Side-Chain Substitutions in a Minibinder Against a Bacillota Regulator

The target was a putative transcriptional regulator from Bacillota, or possibly one domain of it: MTRHKRERFKQLRRAYGTQDKVGAAVGVTGTMIRYIENGNATPSGKLMLKLSFLFDTPVNELFPDVEMEAQSEAVLDALR

The starting design was a 76-residue minibinder: SDLIDPTATDPVTLRPDIKDFAEVLEILIGELRRTKAAQPAGAGDRADLDRLERLVRSNEATFVLLQDATVRRLAQ

The binder's two helices lay across a largely nonpolar site formed by target Gly45, Leu49, Phe53, Pro58, Val59, Val66 and Ala70, bordered by the charged Lys46, Asp56, Glu73 and Asp77. Every structure and outcome described here was computed, and none was measured. Each candidate was made from, and compared with, the best design up to that point, called the parent.

The first candidate carried I29T, in the binder's first helix, where Ile29 had no steady target contact. The substitution was predicted to be beneficial and was kept. Thr29 did not reach the target either, but the binder shifted: its Asp20 hydrogen-bonded to the backbone of target Gly45, its Val24 packed against that glycine, and its Glu23 formed a salt bridge with target Lys46. The gain was presumably indirect.

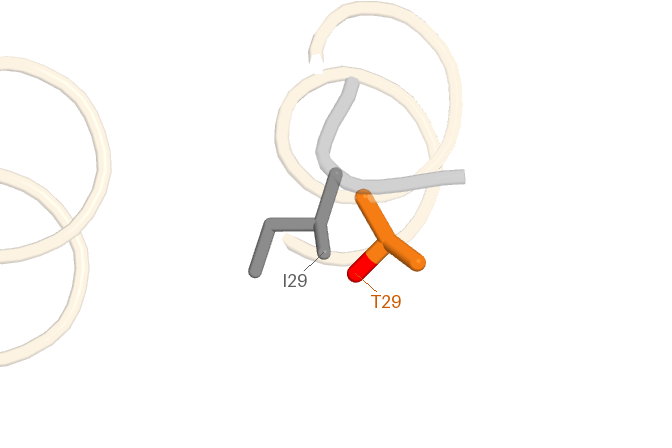
I29T, with no target residue near enough to draw; close-ups show the old side chain in gray, the new in orange and target residues in blue. The close-ups each come from a single predicted structure, whose polar contacts are dashed; some don't hold up in repeat predictions, and the text doesn't count them.

Next came A8L/R51E/L65V. Binder Ala8, in a loop, made no steady contact; in the second helix, Arg51 formed a salt bridge with target Asp56, and Leu65 rested on target Glu67, Ala70 and Gln71. The set was predicted to be strongly deleterious and was discarded. No reliable pose emerged. Glu51 may have repelled the aspartate, and valine is shorter than leucine and less suited to helices, but the effects could not be separated.

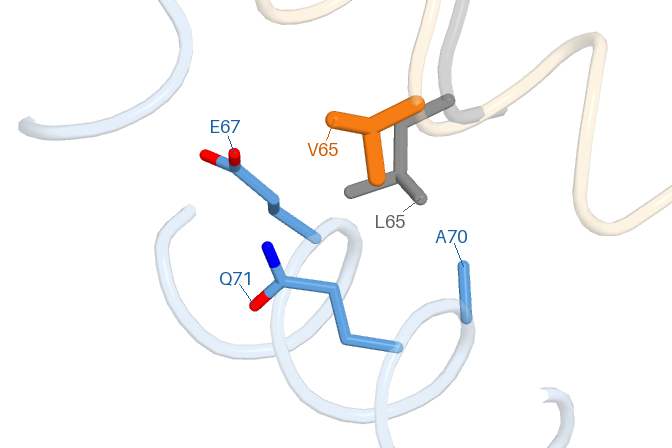
L65V beside target Glu67, Ala70 and Gln71.

L52R replaced a second-helix leucine that packed against target Phe53. It was predicted to be beneficial, giving a new parent. Arg52 kept the contact, while binder Val24 reached target Lys46 and binder Gln76 hydrogen-bonded to target Asp77. Arginine may suit this position because its long stem can cover an aromatic ring while its charged tip stays in water.

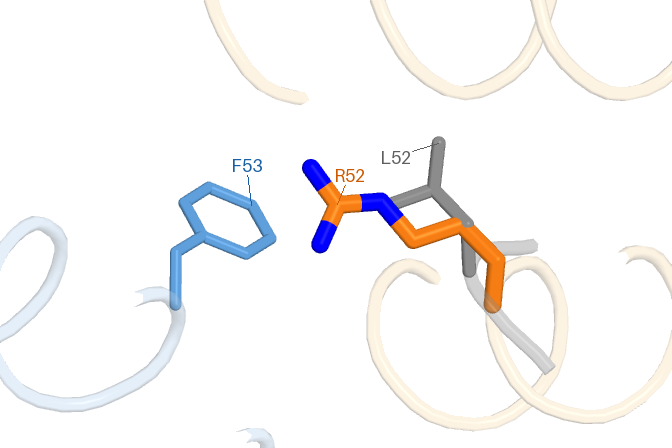
L52R beside target Phe53.

In V64K/L66F, also in the second helix, binder Val64 had lacked steady contacts and Leu66 had touched only target Val66. The pair was predicted to be beneficial and was carried forward. Lys64 stayed clear of the target, whereas Phe66 spread over target Met48, Val59, Val66, Glu67 and Ala70; the hydrogen bond from binder Gln76 disappeared. Fuller coverage of this mostly nonpolar patch was a plausible cause, though neither substitution was tested alone.

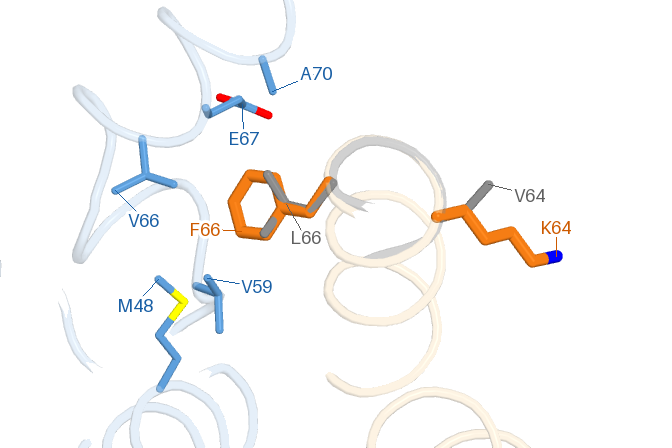
L66F and V64K, with target Met48, Val59, Val66, Glu67 and Ala70.

F21M/F66I exchanged that ring along with binder Phe21, which grazed target Gly45 from the first helix. The prediction was deleterious, so the parent stood. Met21 packed on target Gly45, Lys46 and Leu49, but Ile66 only brushed target Val66 and Ala70. The binder moved, its Asp17 replaced Asp20 in bonding to the target backbone, and its Glu23 lost the salt bridge. Poorer packing at position 66 or the displaced first helix could have been responsible.

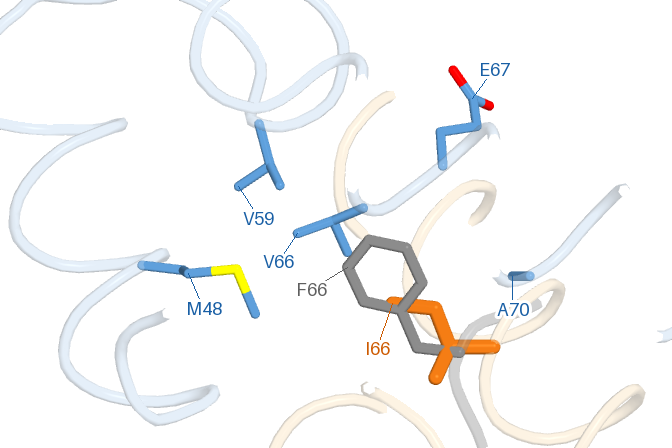
F66I among target Met48, Val59, Val66, Glu67 and Ala70.

The candidate T13V/P40A/S58T altered binder Thr13 and Pro40, first-helix residues without steady contacts, and Ser58, which lay against target Pro58. Together these were predicted to be beneficial, and all were retained. Thr58 still packed on the proline, Val13 and Ala40 stayed off the target, and binder Asn59 lost touch with target Leu49. The contacts did not explain the gain, although replacing proline with alanine may have steadied the helix.

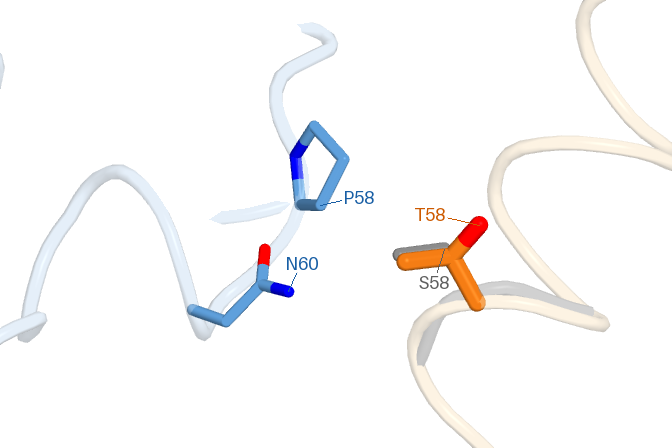
S58T near target Pro58 and Asn60.

Q67H changed a second-helix glutamine with no steady target contact. It was predicted to be neutral and was not kept. His67 likewise found no partner.

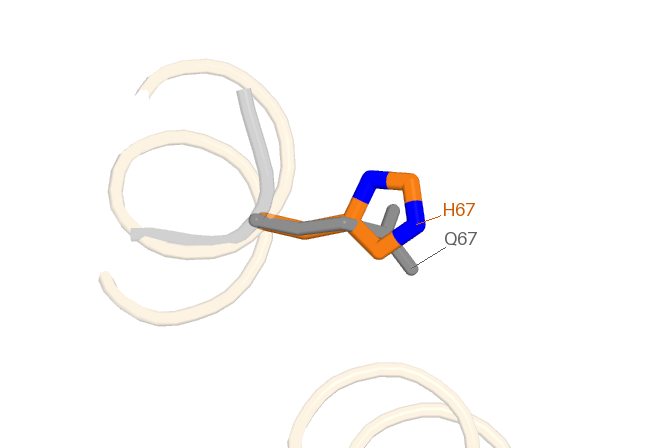
Q67H, with no target residue near enough to draw.

R15G removed a first-helix side chain that also lacked a lasting contact. The prediction was again neutral, and the parent remained. Gly15 made no contact, and any cost of putting flexible glycine in a helix went unseen.

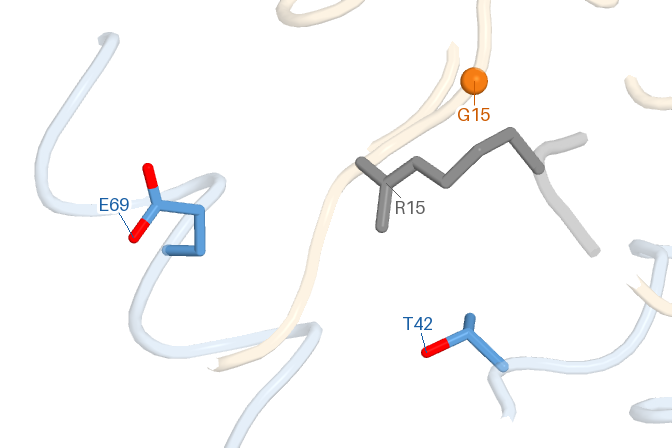
R15G with target Thr42 and Glu69.

K19Q/A47E changed one residue in each binder helix, neither engaged with the target. This pair was predicted to be neutral and was set aside. Gln19 and Glu47 remained outside the interface, which probably explained why the change in charge mattered little.

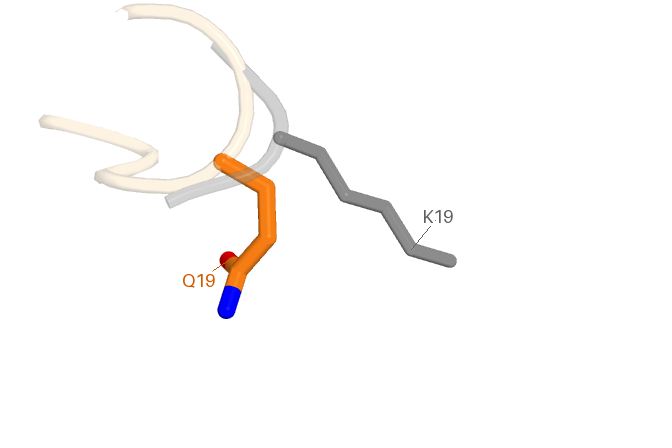
K19Q, with no target residue near enough to draw.

E23D shortened the binder glutamate that packed against target Lys46 and paired with its charge. The predicted effect was neutral, so Glu23 stayed. Aspartate preserved both interactions, suggesting that the flexible lysine could accommodate either acid.

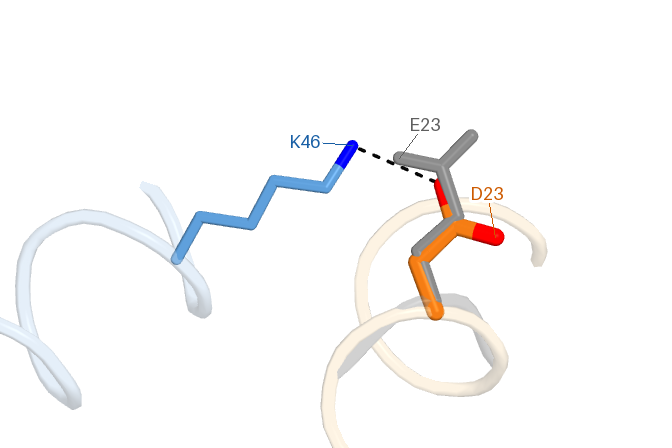
E23D beside target Lys46.

N59I/L65W altered the second helix. Binder Asn59 had hydrogen-bonded to target Ser52 and the backbone of target Val59, while Leu65 packed on target Ala70 and Gln71. The candidate was predicted to be strongly deleterious and was dropped. Ile59 packed on target Leu49, Phe53 and Val59 but could not make the hydrogen bonds. Trp65 lay on target Gln71 and Ala74, and binder Arg72 lost contact with that alanine. Leaving polar target groups unpartnered was a likely cost, though tryptophan's bulk may have contributed.

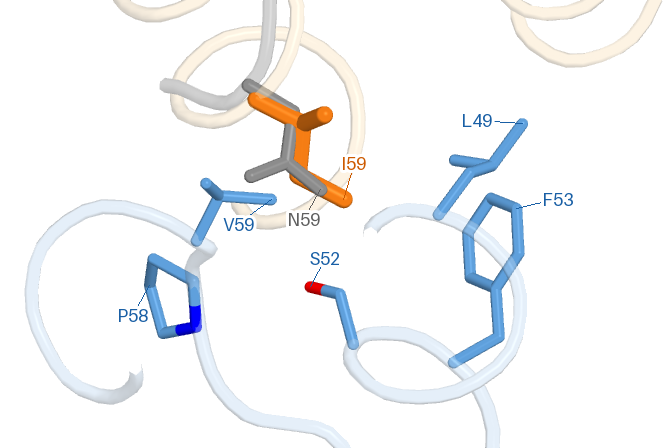
N59I among target Leu49, Ser52, Phe53, Pro58 and Val59.

E23R/F66H replaced both the binder's partner for target Lys46 and the ring covering the patch around target Val66. A strongly deleterious effect was predicted, and neither substitution was adopted. Arg23 put a positive charge near the lysine, and His66 merely skimmed target Glu67. As the binder shifted, its Asp20 lost the backbone hydrogen bonds to target Gly45 and Lys46. Charge repulsion and a polar ring ill suited to a nonpolar patch were both plausible causes.

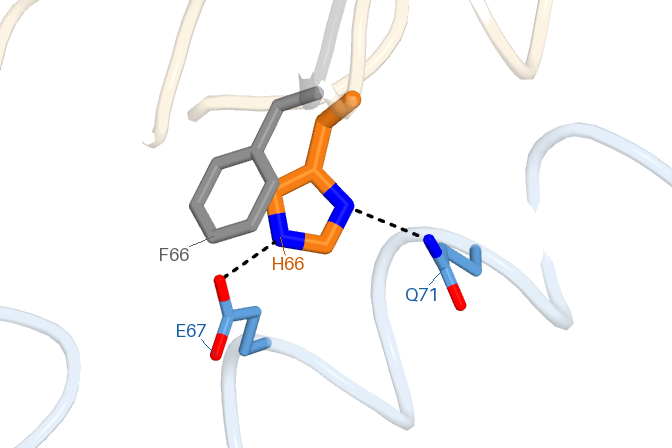
F66H with target Glu67 and Gln71, the parent superimposed on the candidate's pose.

R51I/L65R changed the binder arginine paired with target Asp56 and the leucine resting on target Ala70 and Gln71. The combination was predicted to be neutral and was not retained. Ile51 made no steady contact, Arg65 formed a salt bridge with target Glu67, and binder Thr62 and Ala69 reached target Asn60 and Glu73, respectively. Either the original contacts were dispensable or the new ones compensated.

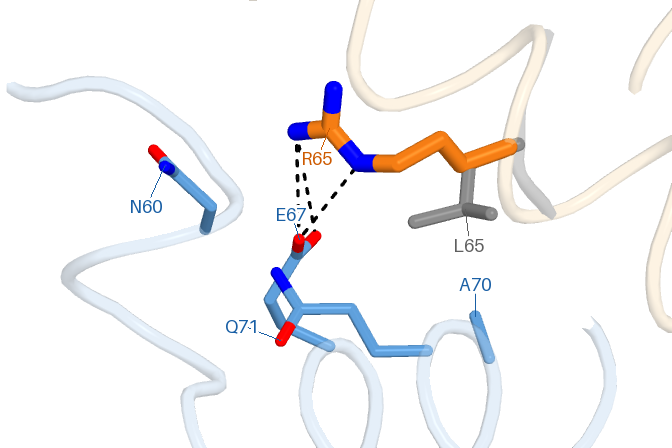
L65R with target Asn60, Glu67, Ala70 and Gln71.

L55F enlarged a second-helix residue lying along target Phe53, Asp56, Thr57 and Pro58. It was predicted to be neutral, leaving Leu55 in place. Phe55 kept those contacts and added target Ser52, and binder Asp20, Val24 and Thr62 gained contacts too. However, binder Val56 lost target Phe53, and binder Asn59 stopped packing on target Val59. The larger ring appeared to redistribute the packing without improving it.

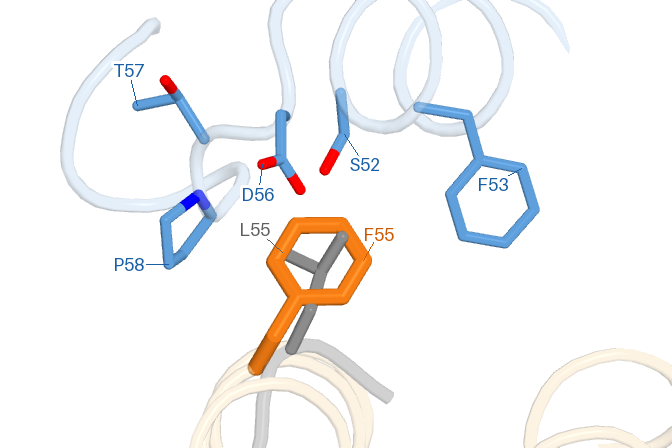
L55F along target Ser52, Phe53, Asp56, Thr57 and Pro58.

E31T/F66L changed a first-helix glutamate that just reached target Phe53, together with the broadly packed binder Phe66. The outcome was predicted to be neutral, and the parent was unchanged. Thr31 touched as lightly as before, and Leu66 met only target Val66, but binder Thr62 hydrogen-bonded to target Glu67 and binder Phe63 packed on target Leu49. These gains may have offset the smaller footprint; in this setting, the ring was not essential.

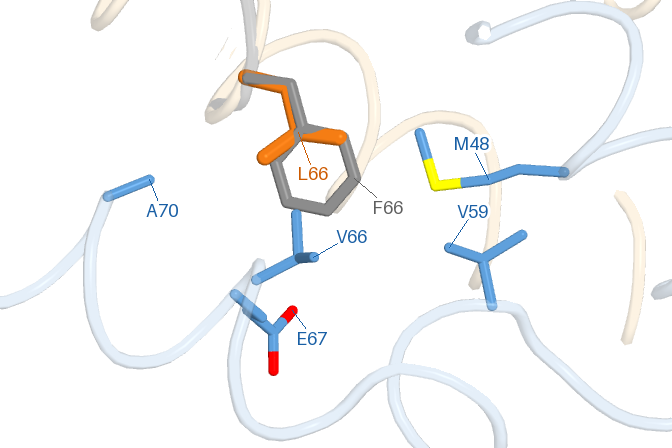
F66L among target Met48, Val59, Val66, Glu67 and Ala70.

In V12D/A47E, binder Val12 had made glancing contact with target Met32, Asn40 and Ala41, while Ala47 had no steady contact. The pair was predicted to be beneficial and became the parent. Neither new acid engaged the target, but the binder's N-terminal loop did. Its Asp2 packed on target Val28 and formed a backbone-to-backbone hydrogen bond with target Ser44, and its Leu3 packed on target Met32. Since A47E had appeared in a neutral pair, V12D was the likelier cause, perhaps by freeing this surface for the loop, but it was not tested alone.

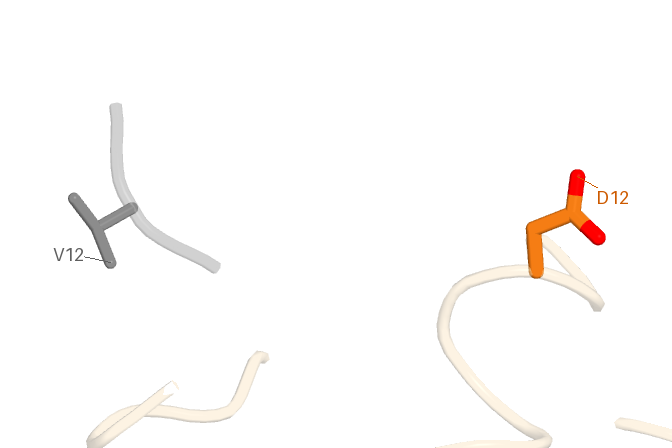
V12D, with the parent superimposed on the candidate's pose and no target residue near enough to draw.

D2E/D20T altered that loop aspartate and binder Asp20, which hydrogen-bonded to the backbone of target Gly45 and Lys46. The prediction was neutral, and both aspartates were kept. Glu2 preserved the loop contacts and added target Met32, while Thr20 packed on target Lys46 without the hydrogen bonds. A bond between backbones can survive a side-chain change, and the added packing may have balanced the loss at position 20.

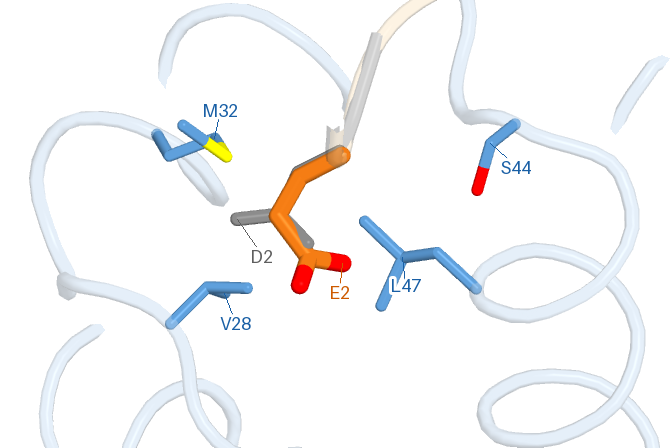
D2E near target Val28, Met32, Ser44 and Leu47.

F21Y/R52K changed the binder residues packed on target Gly45 and Phe53, respectively. The pair was predicted to be deleterious and was discarded. Tyr21 and Lys52 held the same contacts, yet binder Asp2, Leu3 and Ile4 lost packing on target Val28, Ile36 and Thr42, respectively. The loosened loop may have accounted for the decline, but the local contacts did not show which substitution disturbed it.

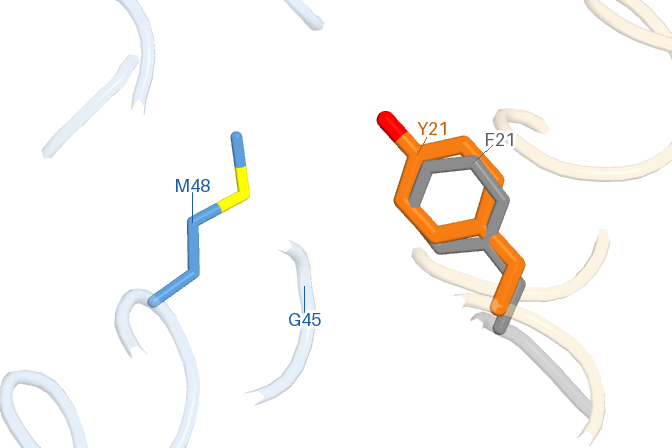
F21Y near target Gly45 and Met48.

The best design was therefore the V12D/A47E candidate, carrying V12D/T13V/I29T/P40A/A47E/L52R/S58T/V64K/L66F in all. It was predicted to be far better than the starting design, with a confidently modelled interface. Its sequence was: SDLIDPTATDPDVLRPDIKDFAEVLEILTGELRRTKAAQAAGAGDREDLDRRERLVRTNEATFKLFQDATVRRLAQ

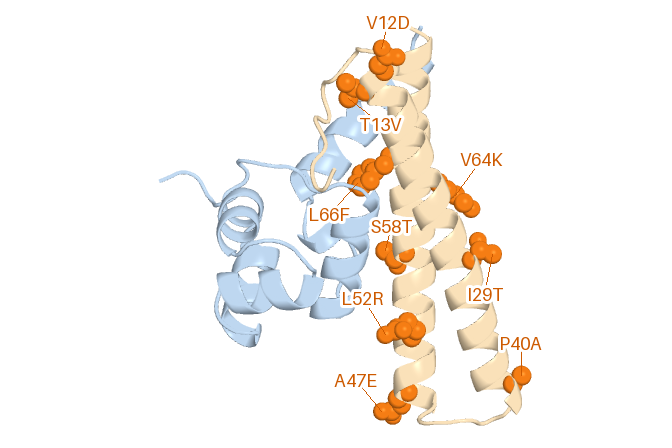
The final complex, with the target in pale blue, the binder in pale orange and side chains that differ from the start as orange spheres.

For this target, the predictions favored a nonpolar core, with binder Phe21, Val24, Ile27, Leu28 and Phe63 covering the surface around target Gly45 and Leu49. Binder Arg52, Leu55 and Val56 enclosed target Phe53; arginine was preferred to leucine at 52, and leucine or phenylalanine served at 55. At binder position 66, phenylalanine covered the patch around target Met48 and Val66 most fully, and leucine was tolerated. The binder's N-terminal loop extended the interface, with nonpolar Leu3 on target Met32 and Ile36, and backbone hydrogen bonds to target Thr42 and Ser44.

Among polar contacts, the predictions favored an acid at binder position 23 opposite target Lys46, and asparagine at 59 to bond with target Ser52 and the Val59 backbone. Binder Arg51 and Arg73 complemented target Asp56 and Glu73, although Arg51, like Asp20, could be replaced in a neutral pair. The choices to avoid, each seen only in combination, were like charges facing target Lys46 or Asp56, isoleucine at binder position 59, valine or tryptophan at 65, isoleucine or histidine at 66, and the F21Y/R52K pair. Positions without steady contacts also deserved attention, since some predicted gains accompanied changes there that appeared to reposition other parts of the binder.